User: The target is a DUF1801 domain-containing protein from Lactiplantibacillus.

Target sequence: MPFYEHDKQYVSIAAYQAHVSLSISADLDDATLTAAKTAGYATGQKRLNIGLDQPVPVALVRQVLQLIA

Starting minibinder: MEEEKKEKEEKIELIDKIKEVAVKILEKLKEYIKKRNENGNEEPEPDIAEEQIEIVANVSPKTLKKLMELTKAIMDAAEDLRKKALEEAEEEEE

Every structure and binding outcome here is computed, not measured.

Does L14I+I15L+L70P strengthen binding over the starting minibinder, our working design?

Advisor: No, predicted binding weakens sharply, and no reliable pose emerges. Binder L14 and I15 originally touch target Q9, I68 and A69, while L70, in the second helix, rests in a hydrophobic patch of target I13, V20, L22, I50 and V56. Proline disrupts helices, making L70P the likeliest cause.

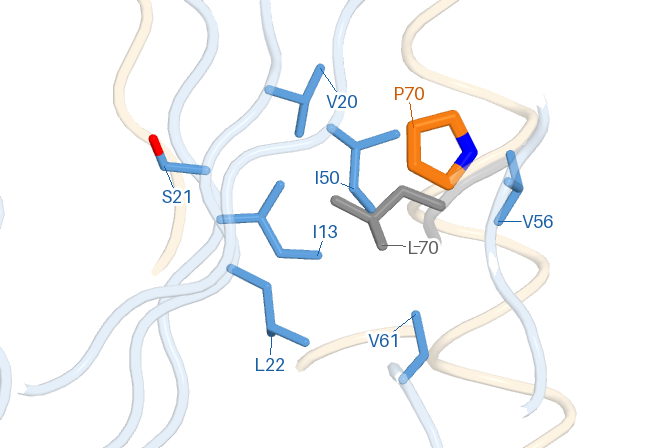
L70P, with the old side chain gray, the new one orange, and target residues including I13, L22 and I50 blue. Here and below, any dashes link polar atoms that lie close in one sampled model; the text counts only contacts that most of the models share.

User: My colleague thinks K66R+A77E binds more poorly than the working design. Is that so?

Advisor: No, predicted binding is comparable. Binder R66 keeps lysine's contacts and adds packing on target I50 and a hydrogen bond to the L52 backbone. E77 forms a salt bridge with target R62. Contacts with target F3 disappear, perhaps offsetting this, and the working design stays.

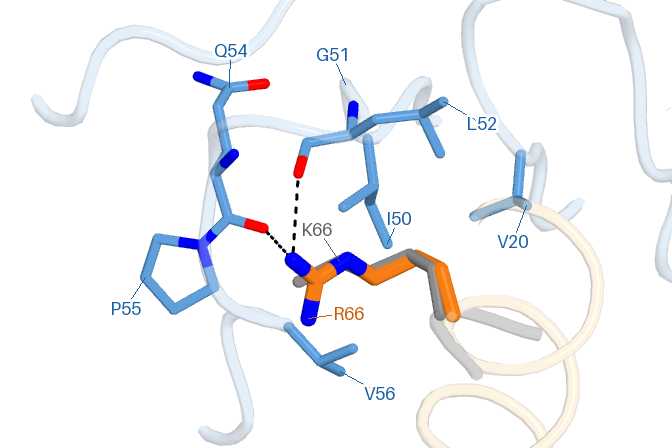
K66R beside target V20, I50, L52 and Q54.

User: True or false: V59T+E69F+A77R would cost some binding.

Advisor: True, much of it is predicted to go, along with any dependable pose. Binder V59 has no steady contact to lose, but E69 lies against target V56 and A77 against target R62. Arginine facing arginine could repel, though the three mutations cannot be separated.

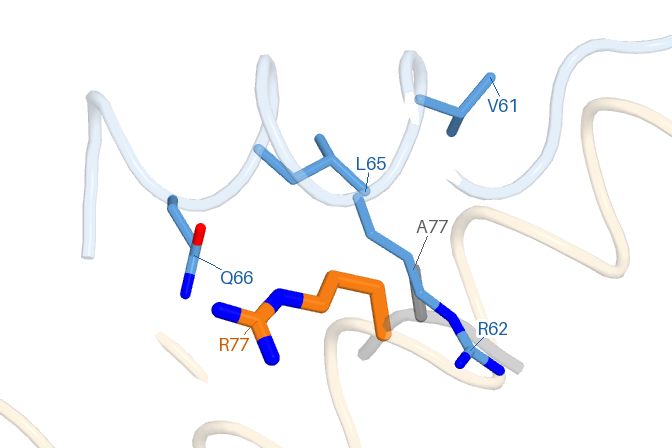
A77R near target V61, R62 and L65.

User: Does Q52N+L70P make the binder stick better?

Advisor: No, predicted binding is far worse, with no trustworthy placement. Shortening binder Q52 might sacrifice its contact with target F3, but the helix-breaking proline at 70 is the stronger suspect.

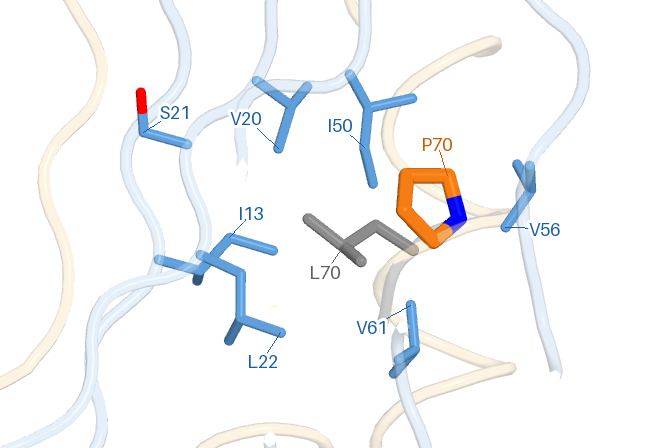
L70P among target I13, V20, L22 and I50.

User: Predict the consequence of E27D+R36I for target engagement.

Advisor: Probably no change. Both positions lie in the binder's first helix and make no steady target contact before or after. Backbone hydrogen bonds to target I13 and A15 appear elsewhere and some packing fades, without net benefit, so neither mutation is kept.

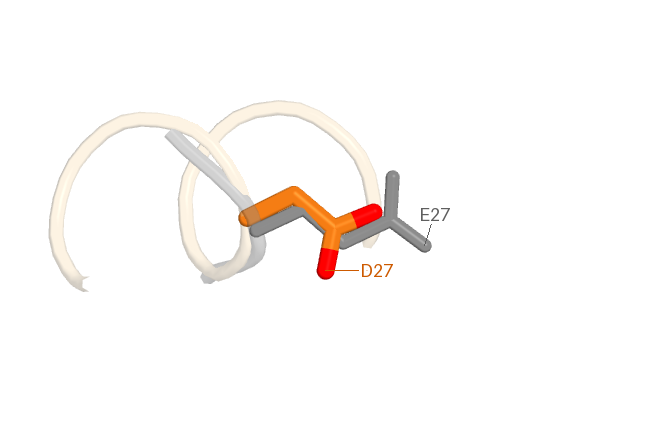
E27D, with no target residue close enough to draw.

User: Does E13S+L70P bring stronger binding?

Advisor: No, modelled binding falls steeply and the pose is unresolved. Binder E13 only grazes target H6, so the loss more plausibly comes from replacing L70 with proline.

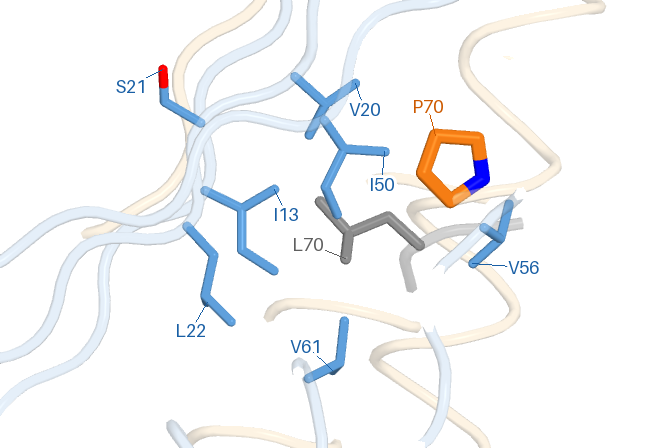
L70P facing target I13, L22, I50 and V56.

User: Is my colleague right that N58Y+L70Q binds more poorly?

Advisor: Yes, far more poorly by prediction, with no convincing pose. Binder N58 is a loop residue without steady target contact. Glutamine suits a helix, but at 70 it would bury a polar amide among hydrophobic target residues, suggesting that this site also needs a nonpolar side chain.

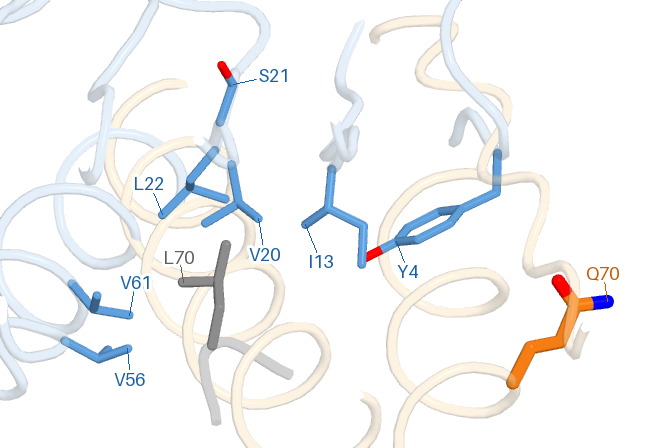
L70Q laid onto the earlier pose, near target I13, V20 and L22.

User: True or false: L14A+L70I would cost binding.

Advisor: True, predicted binding drops. Binder A14 hardly reaches target Q9 and I68, where leucine packed. I70 keeps target V20, I50 and V56 but loses I13 and L22. Its branching near the backbone may fit the patch less well, although either mutation could contribute.

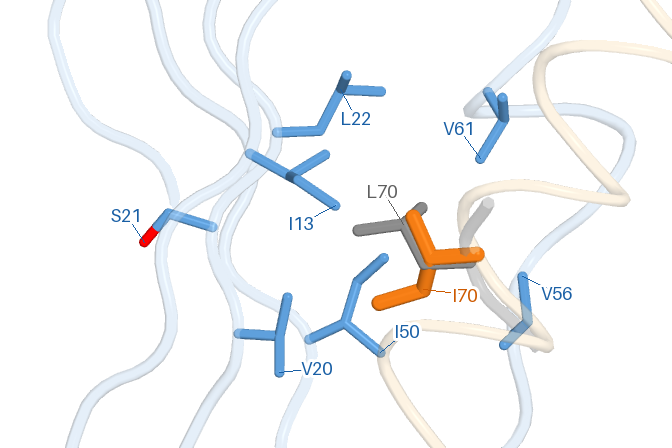
L70I beside target I13, V20, L22 and I50.

User: Does L14Q+I25V+K62W improve sticking?

Advisor: No, predicted binding stays roughly level. Binder Q14 keeps target Q9 but loses I68, and V25 moves from target F3 to I13. W62 still lies against target L52 but gives up the salt bridge to D53. These positions seem tolerant, and the working design stands.

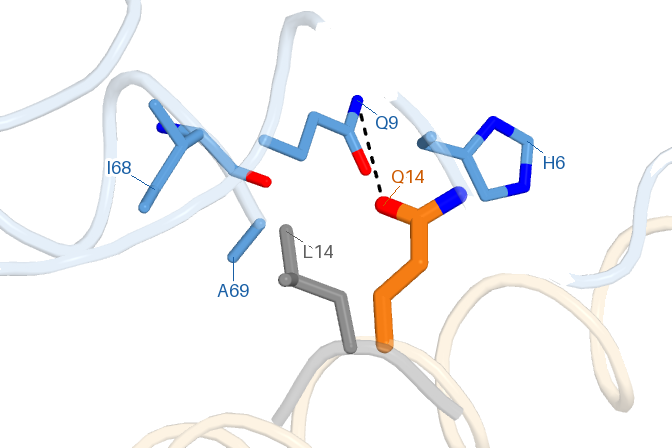
L14Q near target H6, Q9, I68 and A69.

User: What should K62I+L70F+A77V do to engagement?

Advisor: Probably weaken it. Binder I62 loses target L52 and D53. F70 keeps leucine's partners and adds target S21, while V77 adds target V61 and L65. However, neighboring binder L67 and A73 lose packing, so the extra bulk may hold the helix away from the surface.

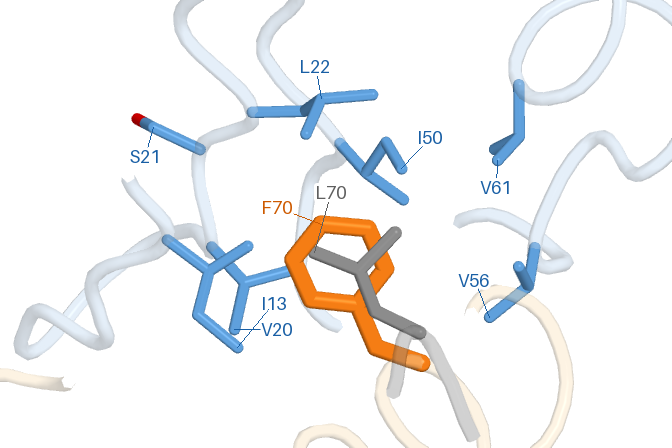
L70F among target I13, V20, S21 and L22.

User: Does L67S+K84E give stronger binding?

Advisor: Yes, stronger binding is predicted, and this becomes the working design. Binder K84 has no steady contact, whereas E84 forms a salt bridge with target R62, a plausible benefit of reversing the charge. S67 largely gives up leucine's packing on target I13, A15 and V20. Meanwhile binder I18 gains target L65 and I68, and V21 gains V11. The smaller serine may let the binder settle differently, but neither mutation is tested alone.

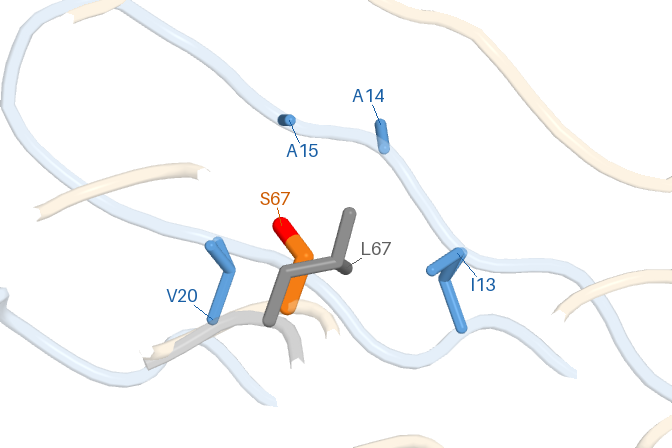
L67S beside target I13, A15 and V20.

User: My colleague expects I18T+V56E to bind more poorly. Do you agree?

Advisor: No, computed binding is comparable. Binder T18 only brushes target V11, L65 and I68, where isoleucine packed. Binder E56 keeps the backbone bond to target A15 and the contact with Y16, and trades packing on Q17 for a hydrogen bond to its backbone. A loss and a gain may cancel, and neither mutation is retained.

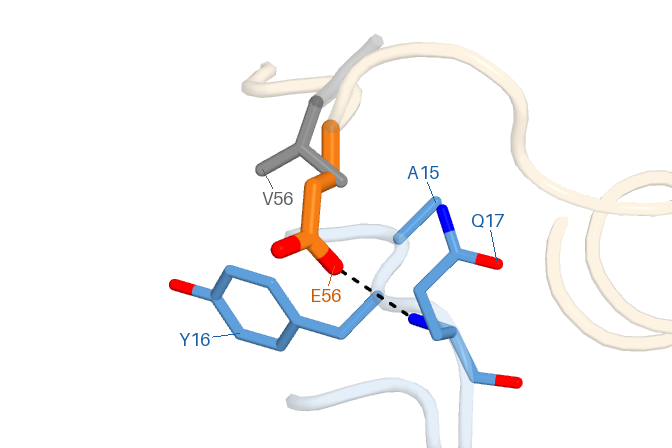
V56E alongside target A15, Y16 and Q17.

User: True or false: Q52Y+L70P would cost binding.

Advisor: True, a large loss is predicted, and the binder adopts a different pose. Binder Y52 lacks the backbone hydrogen bond that Q52 makes to target I13, and P70 leaves the hydrophobic patch. With proline present, this says little about tyrosine itself.

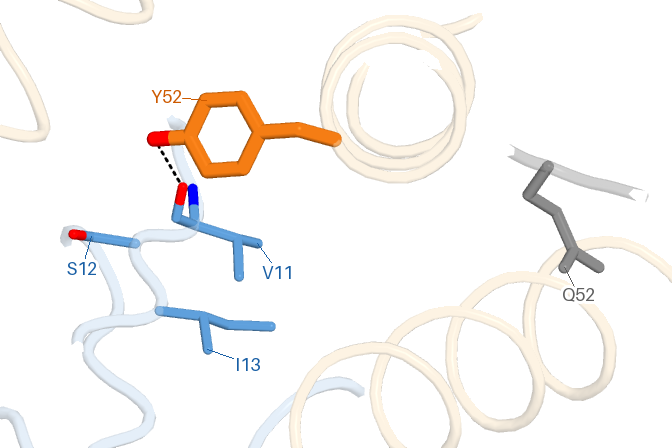
Q52Y with the old binder laid onto the new pose, near target V11, S12 and I13.

User: Does L14I+L70P+A77T make it stick better?

Advisor: No, predicted binding is much worse, again in an altered pose. Binder position 14 loses target Y10, P70 has no steady contact, and position 77 leaves target R62 to skim S12. A distorted second helix could explain all of this.

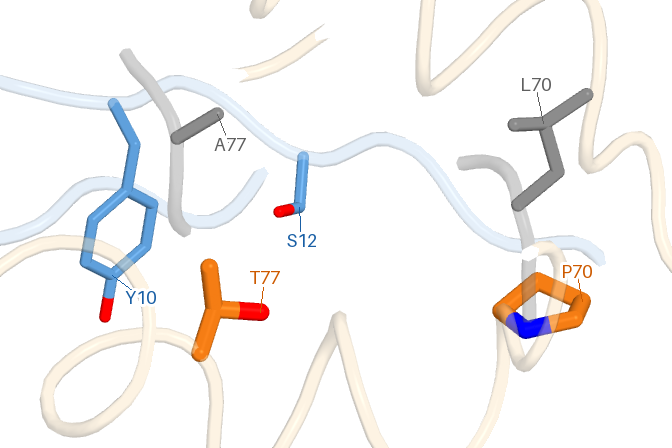
L70P and A77T with the old binder laid onto the new pose, near target Y10 and S12.

User: Predict how E54Y+V56E affects engagement.

Advisor: Probably stronger engagement, and both mutations join the working design. Binder position 54 lies in a strand paired with the target's, making backbone hydrogen bonds to I13 and A15. Tyrosine preserves these and the packing on target A14 and Y16, though glutamate's hydrogen bond to Y16 goes. Binder E56 again bonds to the target Q17 backbone. Tyrosine's preference for strands may help, but the credit belongs to the pair.

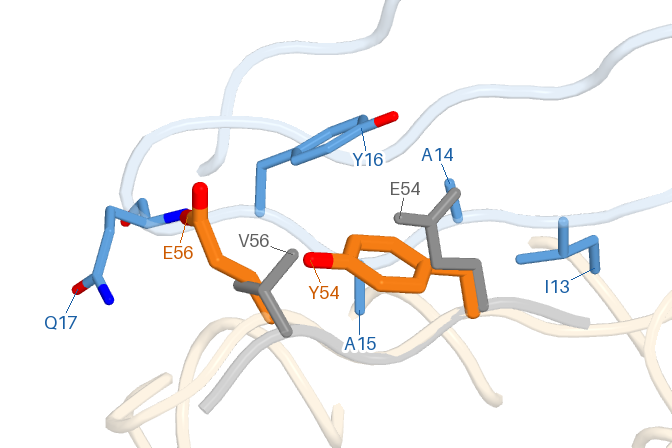
E54Y and V56E along target I13, A14, A15, Y16 and Q17.

User: Does K17N+E56V+V59W strengthen binding?

Advisor: No, predicted binding weakens greatly. Binder position 17 has no steady contact either way. V56 keeps backbone pairing but loses target Y16 and Q17, and W59 loses valine's packing on target Y16. Earlier working designs tolerate valine at 56, so the bulky tryptophan may be disturbing this loop, though that is uncertain.

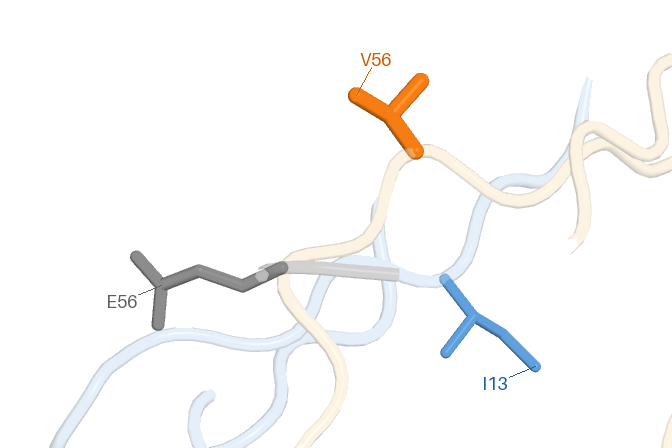
E56V with the old binder laid onto the new pose, near target I13.

User: Is my colleague correct that V21Y+I74Q binds more poorly?

Advisor: Yes, the predicted loss is severe, leaving no credible pose. Binder V21 sits against target V11, and I74 against target I13, L22 and L65. Tyrosine could crowd the first site, and glutamine brings a polar group into the second. Either might be responsible.

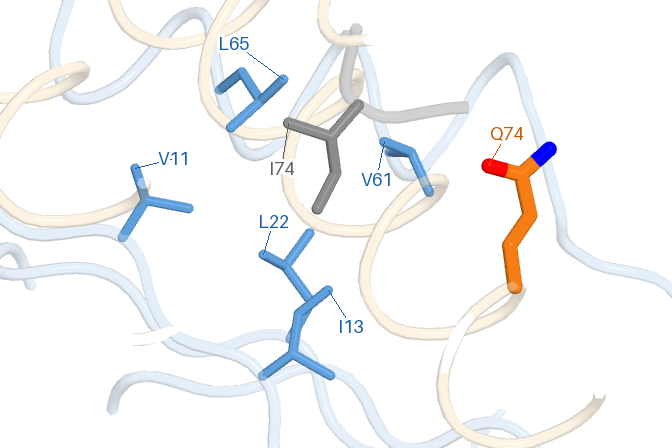
I74Q laid onto the earlier pose, near target I13, L22 and L65.

User: True or false: L14I+Q52Y+A77T would cost binding.

Advisor: False, it gains predicted binding and becomes the working design. Binder I14 packs against target Y10 and A69, where L14 now has no steady contact. Y52 retains the backbone bond to target I13, and T77 adds target L65 to its contact with R62. The added packing may explain the gain, though some is lost elsewhere. All three mutations appear earlier alongside L70P, which further implicates proline in those losses.

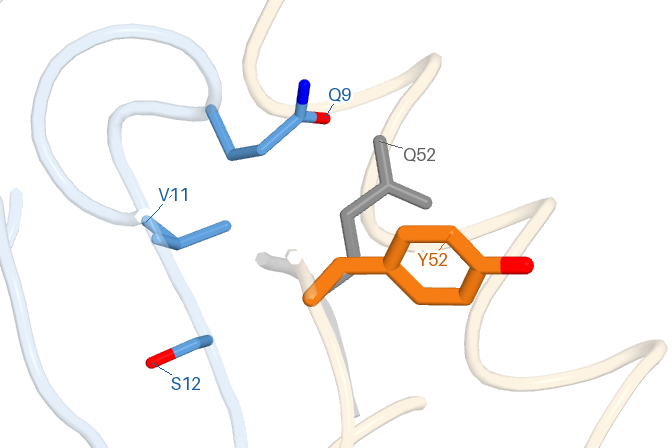
Q52Y near target Q9, V11 and S12.

User: Does I53V+L70P help the binder stick?

Advisor: No, predicted binding is far worse, and no pose can be trusted. Binder I53 has only a glancing contact with target I13, whereas L70 packs into target I13, L22, I50 and V56. Proline is again the probable cause.

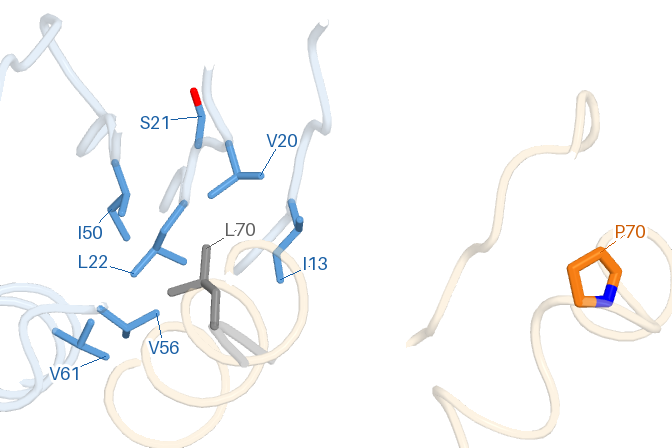
L70P laid onto the earlier pose, among target I13, L22, I50 and V56.

User: Which design is best overall, and what does this target want?

Advisor: The best carries L14I+Q52Y+E54Y+V56E+L67S+A77T+K84E. It is predicted to bind far better than the starting design, with a confidently modelled interface.

Final sequence: MEEEKKEKEEKIEIIDKIKEVAVKILEKLKEYIKKRNENGNEEPEPDIAEEYIYIEANVSPKTLKKSMELTKAIMDTAEDLRKEALEEAEEEEE

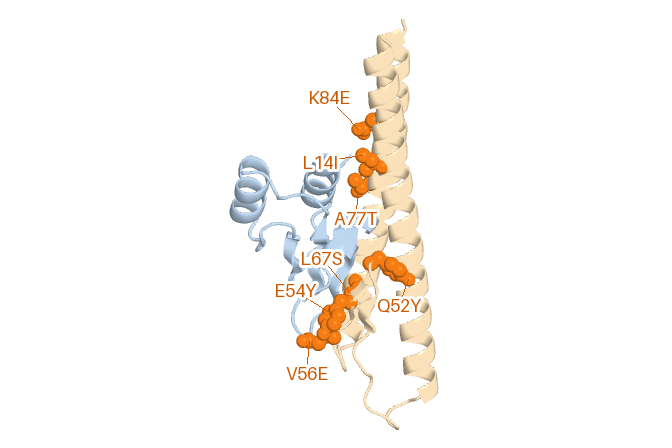
The final complex, with the target pale blue, the binder pale orange, and side chains that differ from the start as orange spheres.

The predictions favor an intact second helix with leucine at binder 70 and isoleucine at 74, covering the hydrophobic patch around target I13 and L22. Every replacement at these positions fares worse, though always alongside other mutations. Position 67 can be small and polar. Farther along, the predictions favor threonine at binder 77, against target R62 and L65, and glutamate at 84 to pair with R62.

They also favor backbone pairing of binder 52, 54 and 56 with target I13 and A15, with tyrosines at 52 and 54, glutamate at 56 reaching the target Q17 backbone, and valine at 59 against target Y16. In the first helix, modest hydrophobic side chains at binder 14, 18 and 21 suit target Y10, V11, I68 and A69.

Above all, the predictions argue against proline at binder 70. More tentatively, they disfavor polar residues at 70 or 74, large aromatics at 21, 59 or 70, and a positive charge facing target R62.